Designing an antibody Fv against CbpM

The binder covers a mostly helical surface of CbpM, the chaperone modulatory protein of Escherichia coli O1:K1 / APEC. That surface runs from a loop bearing glutamate, across a patch of small and hydrophobic residues, and along a helix rich in acidic side chains. Nothing here rests on a binding measurement: every structure and outcome is predicted.

Target sequence: MANVTVTFTITEFCLHTGISEEELNEIVGLGVVEPSEIQETTWVFDDHAAIVVQRAVRLRHELALDWPGIAVALTLMDDIAHLKQENRLLRQRLSRFVAHP

Starting design: VH: QVQLVQSGAEVKKPGSSVKVSCKASGGTFSVLRIHWVRQAPGQGLEWIGRIDALIGTTNYNQKFKGRATITADKSTSTAYMELSSLRSEDTAVYYCARAVVTGRHRMTYWGQGTLVTVSS VL: QIQLTQSPSSLSASVGDRVTITCSASSSVFSIYWYQQKPGKAPKAWIYYTSNLQSGVPSRFSGSGSGTDYTLTISSLQPEDFATYYCQQGSIDSATFGGGTKVEIK

Folding the sequences together gives this model.
């Protein structure tokens, strides 16, 4: 397994995702995406962050929501996904103890 | 840039309470999820609880339920953790940590930590 | 509640060694997060969703696993890798850390 870390500077990230630096500051503050530090004050973003922001940009256009609305929507979508996974795992555990008719 | 700045170190007597603050800067506080995690000297990380600032929902490690209270003040962008009935075993560094929206358990930003010392 | 057992609790290894740390869950979990902590510092997010390196993490680190068994591997240990590593999982209403693995370099 080879781990290749793709990183973007602020300028590269904004170009890649199609958002402005002002928008990037807002969505970082909202927790939609979180940068990493290389040397204390140098921020970089990984490819997972780019995927999240690209999805957020698409959702924003489709729903005509502002960034705080998108942050709430993404939070709720994450909650739903997590609950579905927990439910699946619990059902798997229960199915091992239930005799089939 | 998002930063979490915690209140300063405290020395407390057994039986008292402590309230640690965690101020978030560089963002919209109401959409944040703030975790509290402690670490006794020479020990591992122990999760205390979480507050979802938007809806005010809290979740606690059962070990601390009844003694820990996590709150948030949107007007000052500050989360608080209060621990009552302090014992010497509560001596630890207390951290706040912020989770990213798409991964509630991914604690990417951490405060600097607050040392709470409980001694007679 | 799901318990996470890390092994070993500590280890010493030489620069250049391959190091493997394990994290075993008491029941199946969706994924594991890893944190690096150096003395006197807050933990740093290191690996998320089992295998994704946090930005800035050297490529010598990797994570893998599924179900109940997860690992963090350092392919060629460097002096700056001296730290304690914690695994973590979470449910909708709780989170759990492993006990930690202290890595010392000889």
């Amino acid at each position: 397994m080879a781990n290749v870390t793709v990183t973007f500077t602020i300028t590269e990230f904004c170009l890649h995702t199609g958002i402005s630096e002002e928008e990037l500051n807002e969505i970082v503050g909202l927790g939609v995406v979180e940068p990493s530090e290389i040397q204390e004050t140098t921020w970089v973003f990984d490819d997972h962050a780019a995927i999240v922001v690209q999805r957020a940009v698409r959702l924003r256009h489709e729903l005509a929501l502002d960034w705080p609305g998108i942050a709430v929507a993404l939070t709720l979508m994450d909650d739903i996904a997590h609950l579905k996974q927990e439910n699946r795992l619990l059902r798997q555990r229960l199915s091992r103890f239930v005799a089939h008719p | 840039q998002v930063q979490l700045v915690q209140s300063g170190a405290e020395v407390k007597k057994p039986g008292s309470s402590v309230k640690v603050s965690c101020k978030a800067s560089g963002g919209t506080f109401s959409v944040l999820r703030i975790h509290w995690v402690r670490q006794a000297p020479g020990q591992g990380l122990e999760w205390i609880g979480r507050i979802d600032a938007l809806i005010g929902t809290t979740n606690y490690n059962q070990k601390f339920k009844g003694r820990a209270t996590i709150t948030a003040d949107k007007s000052t962008s500050t989360a608080y953790m209060e621990l009552s009935s302090l014992r010497s075993e509560d001596t630890a560094v207390y951290y706040c940590a912020r989770a990213v929206v798409t991964g509630r358990h991914r604690m990417t930003y951490w405060g600097q930590g607050t040392l709470v010392t409980v001694s007679s | 509640q799901i318990q996470l057992t890390q092994s070993p609790s500590s280890l010493s290894a030489s620069v250049g060694d391959r190091v493997t740390i394990t994290c075993s869950a008491s029941s199946s979990v969706f994924s594991i997060y890893w944190y690096q902590q150096k003395p006197g510092k807050a933990p740093k997010a290191w690996i998320y969703y089992t295998s994704n390196l946090q930005s800035g993490v050297p490529s010598r680190f990797s994570g893998s696993g599924s179900g109940t068994d997860y690992t963090l591997t350092i392919s060629s240990l460097q002096p700056e890798d001296f730290a304690t590593y914690y695994c973590q999982q979470g449910s909708i209403d709780s989170a759990t850390f492993g006990g930690g693995t202290k890595v010392e370099i000889k």

Numbering is sequential along each chain and follows no antibody scheme. Binder residues are always marked heavy or light, and all others belong to the target.

At the start, heavy CDR3 lies across the middle of the site, with heavy V101 against G31, V32, L74 and T75, and heavy R98 reaching V28 and E34. Heavy R33 and heavy R104 pair with aspartates on the acidic helix, which the light chain follows out to R93.

Are heavy T102V and light S94T together predicted to raise binding? They aren't; binding is flat, and the starting design stays. Valine replaces the hydroxyl at heavy 102 with a methyl, but like threonine it only grazes V52, L74 and D78, now also brushing G31 and R55. Light 94, in CDR3, has no lasting contact in either form.

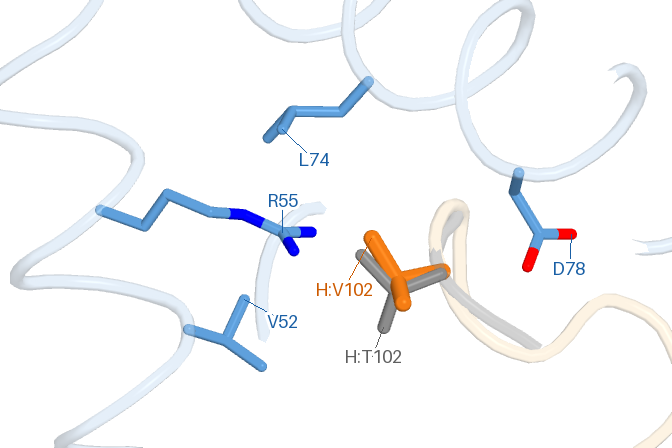
Heavy T102V near V52, R55, L74 and D78, with the old side chain gray, the new one orange and target residues blue. These views use one predicted model apiece and draw its polar contacts as dashes; the discussion ignores those that don't recur across predictions.

What is the expected affinity change for heavy L54I with light I92F? An increase, and both substitutions are carried forward. In heavy CDR2, isoleucine keeps leucine's contact with V72 and adds T75. In light CDR3, phenylalanine keeps the packing against D79 and L83 and the backbone hydrogen bonds to H82 and E86, while also lying against H82. Either added contact could help, and this candidate cannot separate them.

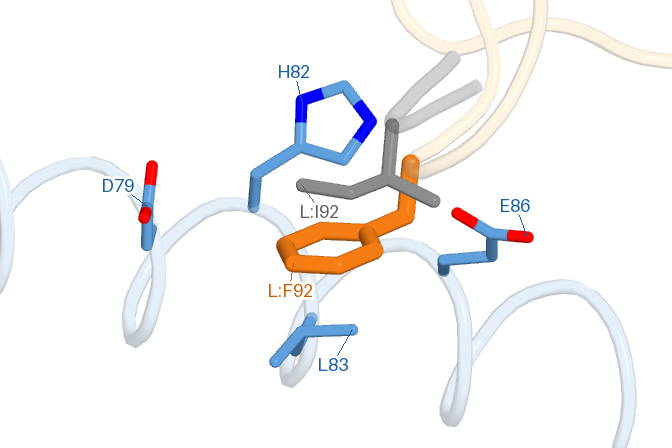
Light I92F with D79, H82, L83 and E86.

Does the reversal heavy I54L give better predicted affinity than the best design so far? No, about equal affinity, so heavy I54 stays. Leucine rests on A71 and V72 in place of V72 and T75, and either isomer seems to suit this patch. Because this candidate differs from the start only by light I92F, that substitution probably supplies most of the preceding gain.

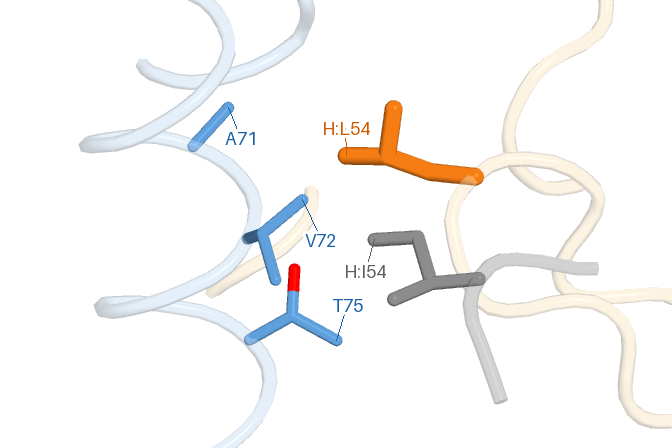
Heavy I54L beside A71, V72 and T75.

Does modelled binding drop with heavy R98T? Yes, it drops steeply, and the arginine stays. From the base of heavy CDR3, arginine donates a hydrogen bond to the V28 backbone, a distance threonine is probably too short to span. The candidate cannot be placed reliably on the target, so its new contacts are unknown.

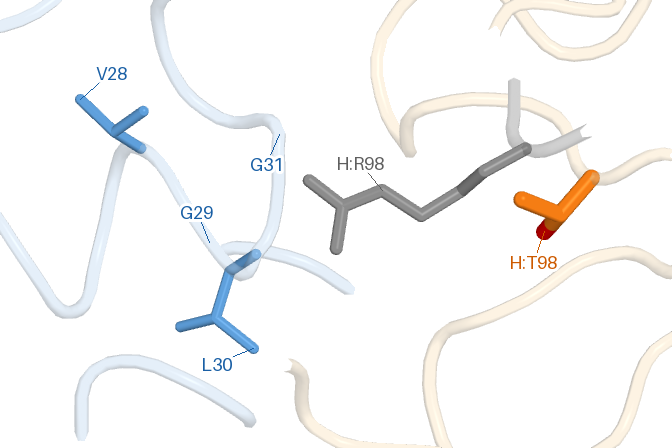
Heavy R98T with V28, G29, L30 and G31.

Do heavy T28S and heavy V101I raise predicted binding? They don't; it is level, and neither is kept. Serine in heavy CDR1 skims G29 and L30 much as threonine does. Isoleucine at heavy 101 preserves the backbone hydrogen bond with G31 and extends its packing to A71 and L74, but the wider contact brings the pair no net benefit.

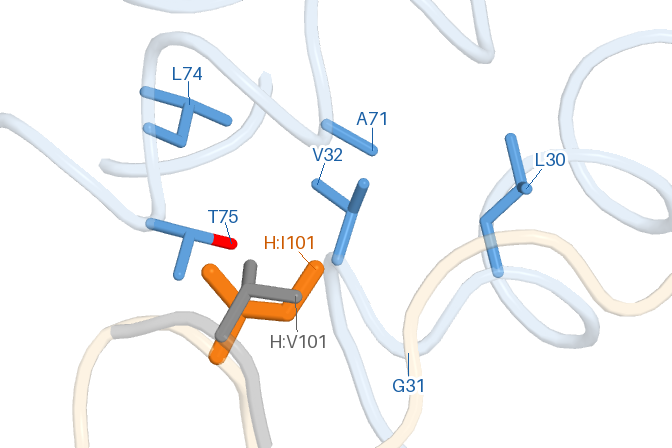
Heavy V101I among G31, V32, A71, L74 and T75.

What affinity change is expected from heavy R33P with light F92A? None to speak of, and the pair is set aside. Proline in heavy CDR1 gives up the salt bridges to D78 and D79, while alanine retains only a faint touch on L83 and E86. The binder shifts, bringing heavy V31 against L30 and A71. That may compensate, though the contacts do not fully explain why such losses cost so little.

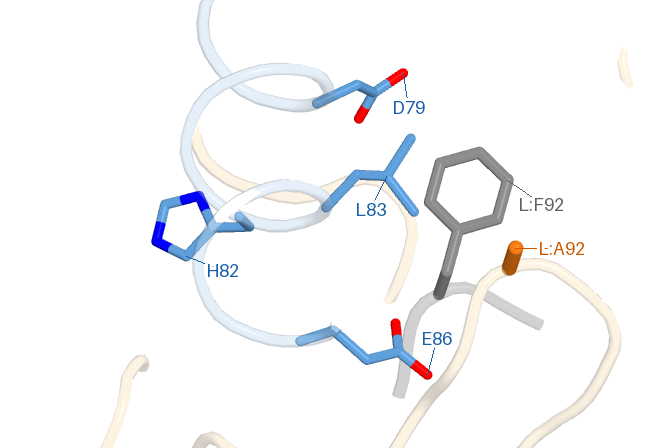
Light F92A with D79, H82, L83 and E86.

Does light G90S improve computed affinity over the best design so far? No, affinity is poorer, and glycine stays. This CDR3 position hardly meets the target, brushing H82 as glycine and E86 as serine. Elsewhere, heavy R98 loses its bond to V28 and heavy R104 leaves H82, although heavy CDR1 gains contacts. Adding a side chain may disturb how the neighbouring loops sit.

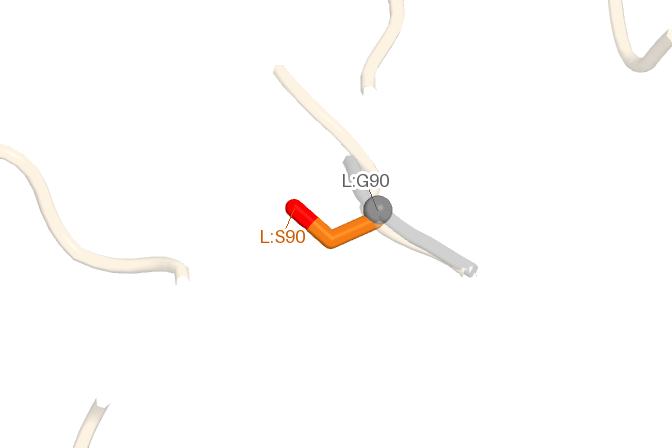
Light G90S, with no target residue close enough to be drawn.

Is binding predicted to drop with heavy T108V? No, it climbs sharply, and this becomes the best design so far. Threonine packs against E34, whereas the similarly shaped but nonpolar valine scarcely reaches it. The gain therefore looks indirect, perhaps a resettling of heavy CDR3. Heavy V100 now packs against G31, the heavy G103 backbone bonds to D78, and heavy R98 moves its hydrogen bond from the backbone of V28 to that of L30.

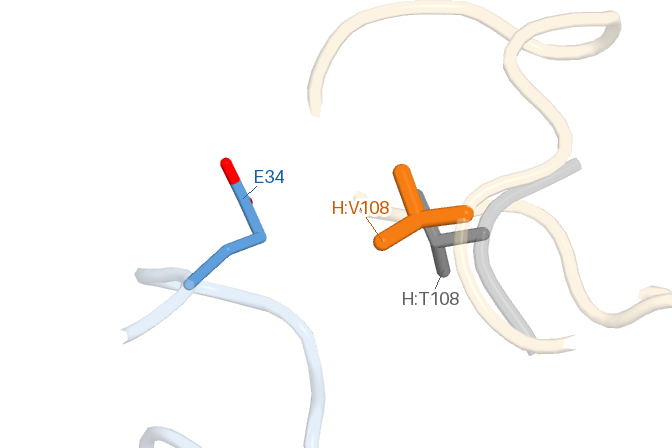
Heavy T108V beside E34.

Do heavy R33F and light S91T raise modelled binding? They don't; they lower it greatly, and both are discarded. Phenylalanine trades the salt bridge with D79 for packing on T75, and threonine in light CDR3 presses on E86, which serine only brushes. A bulky ring may fit poorly beside the acidic helix, or the added methyl may crowd the light loop, but neither substitution can be blamed alone.

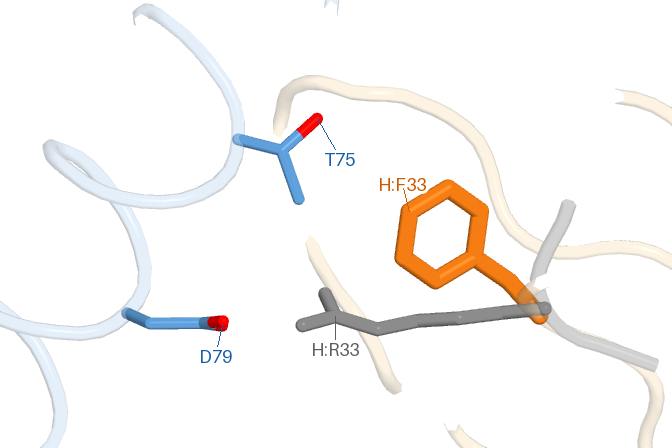
Heavy R33F with T75 and D79.

What is the expected affinity change for heavy V101I on its own? A large decrease, so valine stays. Isoleucine keeps all of valine's contacts and adds T75, but heavy V100 loses G31, heavy G103 loses D78, and heavy R106 loses a salt bridge to E34. The extra carbon seems to displace the surrounding loop. Its earlier neutral showing comes with heavy T28S and before heavy T108V, when the loop may have more slack.

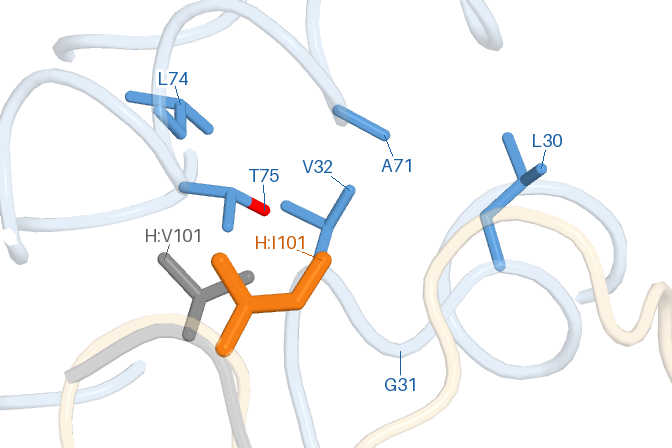
Heavy V101I with G31, V32, A71, L74 and T75.

Does light Q54N give better predicted affinity than the best design so far? Yes, slightly better, and it is carried forward. Glutamine in light CDR2 grazes E34, while the shorter asparagine has no consistent contact. Its neighbour light S55 gains packing on E34 and a hydrogen bond to the S36 backbone, so the shorter side chain may let the two loops settle together.

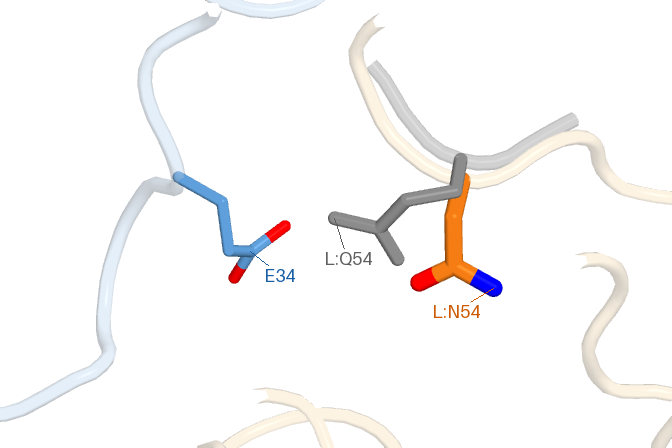
Light Q54N near E34.

Does computed binding fall with heavy T28D and light F92E? No, it holds steady, and neither is adopted. Aspartate rests on L30 just as threonine does. Glutamate gives up the ring's packing on L83 and the backbone bond to E86, and puts a negative charge near an acidic surface. New packing of heavy R104 on L83 and light S28 on L89 may offset this.

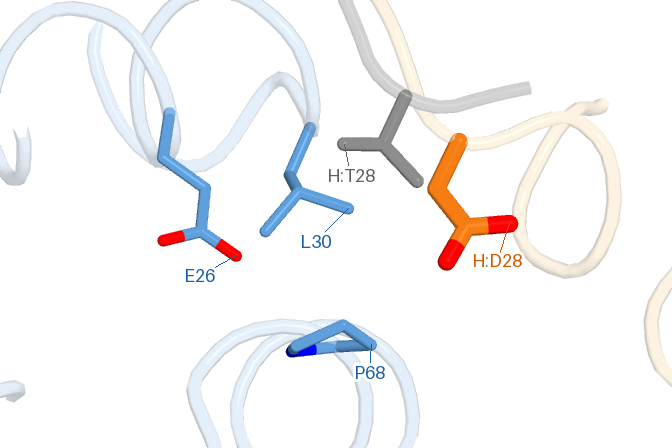
Heavy T28D with E26, L30 and P68.

With light N54 in place, is heavy V101I predicted to raise binding? It isn't; it again lowers it greatly and is left out. Isoleucine once more adds T75 to valine's contacts, and heavy V100 once more comes away from G31. The repetition supports the inference that extra bulk here spoils the fit heavy CDR3 acquires with heavy T108V.

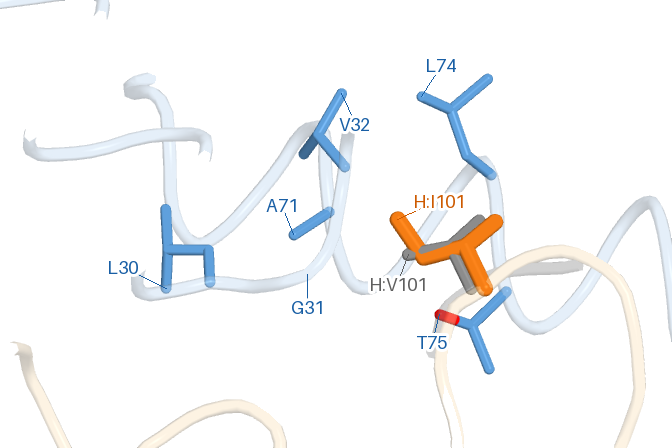
Heavy V101I amid L30, G31, V32, A71, L74 and T75.

What change in affinity is expected for heavy T28H? Essentially none, so threonine remains. Histidine leans on E26 in place of L30, and heavy F29 takes up contact with L30 as heavy V31 loses it. This edge of the interface appears able to exchange one modest contact for another.

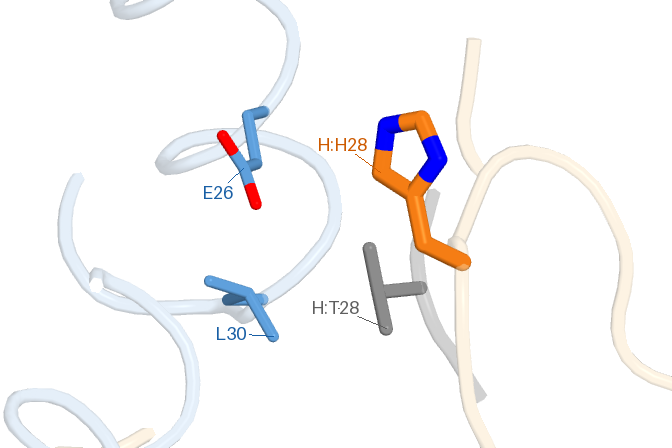
Heavy T28H beside E26 and L30.

Does light S55K offer better modelled affinity than the best design so far? No, far poorer affinity, and serine stays. Serine hydrogen-bonds to the backbones of E34 and S36 and to the S36 side chain. Lysine loses these bonds, lying along E34 and P35 and forming a salt bridge with D46. A charge pair on a long, flexible side chain is apparently a poor replacement for that close polar fit.

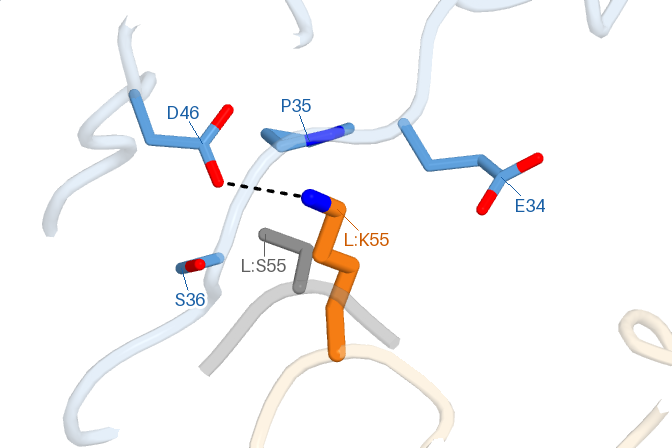
Light S55K with E34, P35, S36 and D46.

Does predicted binding drop with light V29I? No, it stays about the same, and valine is retained. In light CDR1, valine just reaches L89, and isoleucine only skims L89 and R93. Light I2 gains packing on R93 while heavy CDR1 loses some on L30. The position seems too peripheral for an extra carbon to matter.

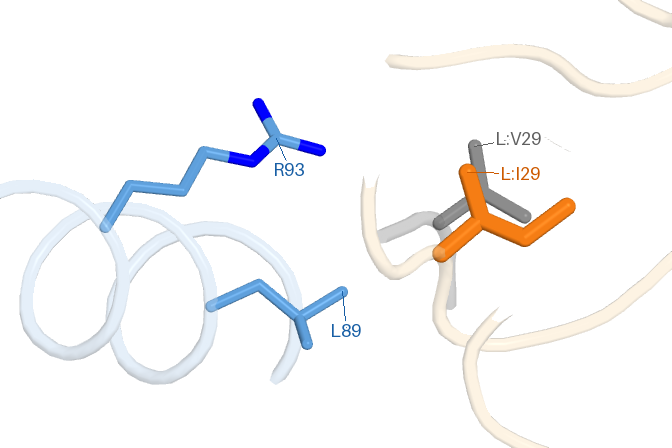
Light V29I near L89 and R93.

Is heavy R33N expected to raise binding? It isn't; binding is flat, and arginine stays. Asparagine loses the D79 salt bridge and finds no regular partner, while heavy F29 gains G29 and L30 and heavy I55 gains L76. As with proline, the bridge looks dispensable, so its loss alone is unlikely to explain the fall with heavy R33F and light S91T.

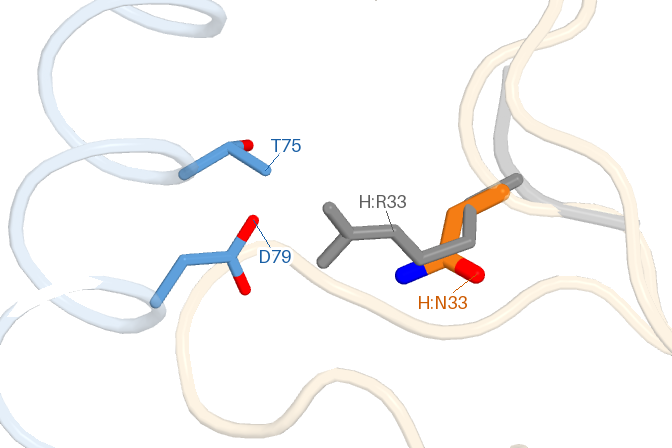
Heavy R33N with T75 and D79.

What is the expected affinity change for light S28D? None of note, and serine is kept. Both residues hydrogen-bond to R93 through their own backbone, which needs no particular side chain. Aspartate could in principle pair with that arginine, but no salt bridge appears in the model.

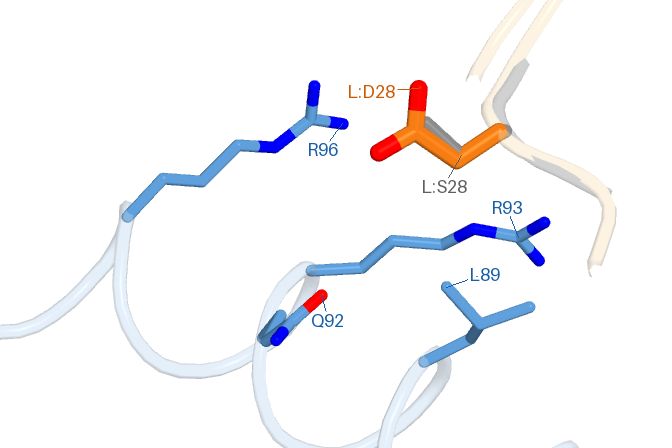
Light S28D with L89, Q92, R93 and R96.

The best design overall carries heavy L54I, heavy T108V, light Q54N and light I92F. It is predicted to bind far better than the start, with moderate confidence in the modelled interface.

Final design: VH: QVQLVQSGAEVKKPGSSVKVSCKASGGTFSVLRIHWVRQAPGQGLEWIGRIDAIIGTTNYNQKFKGRATITADKSTSTAYMELSSLRSEDTAVYYCARAVVTGRHRMVYWGQGTLVTVSS VL: QIQLTQSPSSLSASVGDRVTITCSASSSVFSIYWYQQKPGKAPKAWIYYTSNLNSGVPSRFSGSGSGTDYTLTISSLQPEDFATYYCQQGSFDSATFGGGTKVEIK

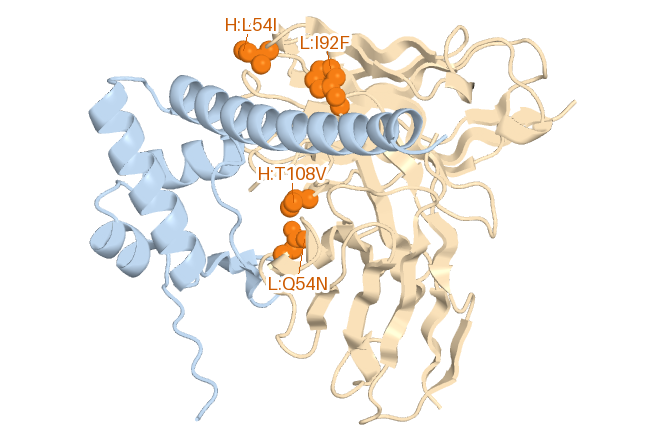
The whole final complex, with the target pale blue, the binder pale orange and side chains that differ from the start as orange spheres.

What does this target want from a binder? The predictions favor a closely seated heavy CDR3. That means valine at heavy 101, bonded to the G31 backbone and packed against V32, A71 and L74, and arginine at heavy 98 to reach the backbone around G29. They prefer valine to threonine at heavy 108, apparently for its effect on the loop. In the final model, heavy V100 covers G31, heavy G103 bonds to D78, and heavy R104 and heavy R106 pair with D79 and E34, though no candidate varies these residues.

On the light chain, the predictions favor a small hydrogen-bonding serine at light 55, glycine at light 90 and, slightly, asparagine at light 54. Phenylalanine appears better than isoleucine at light 92, yet paired candidates with alanine or glutamate there hold level, so the ring is not clearly essential. Heavy 54 accepts leucine or isoleucine, and heavy 28, light 28 and light 29 tolerate the substitutions tried.

The predictions argue against shortening heavy R98 to threonine, enlarging heavy V101 once heavy V108 is present, placing lysine at light 55, and combining heavy R33F with light S91T. An added contact or salt bridge counts for little when it costs the fit of the surrounding loop.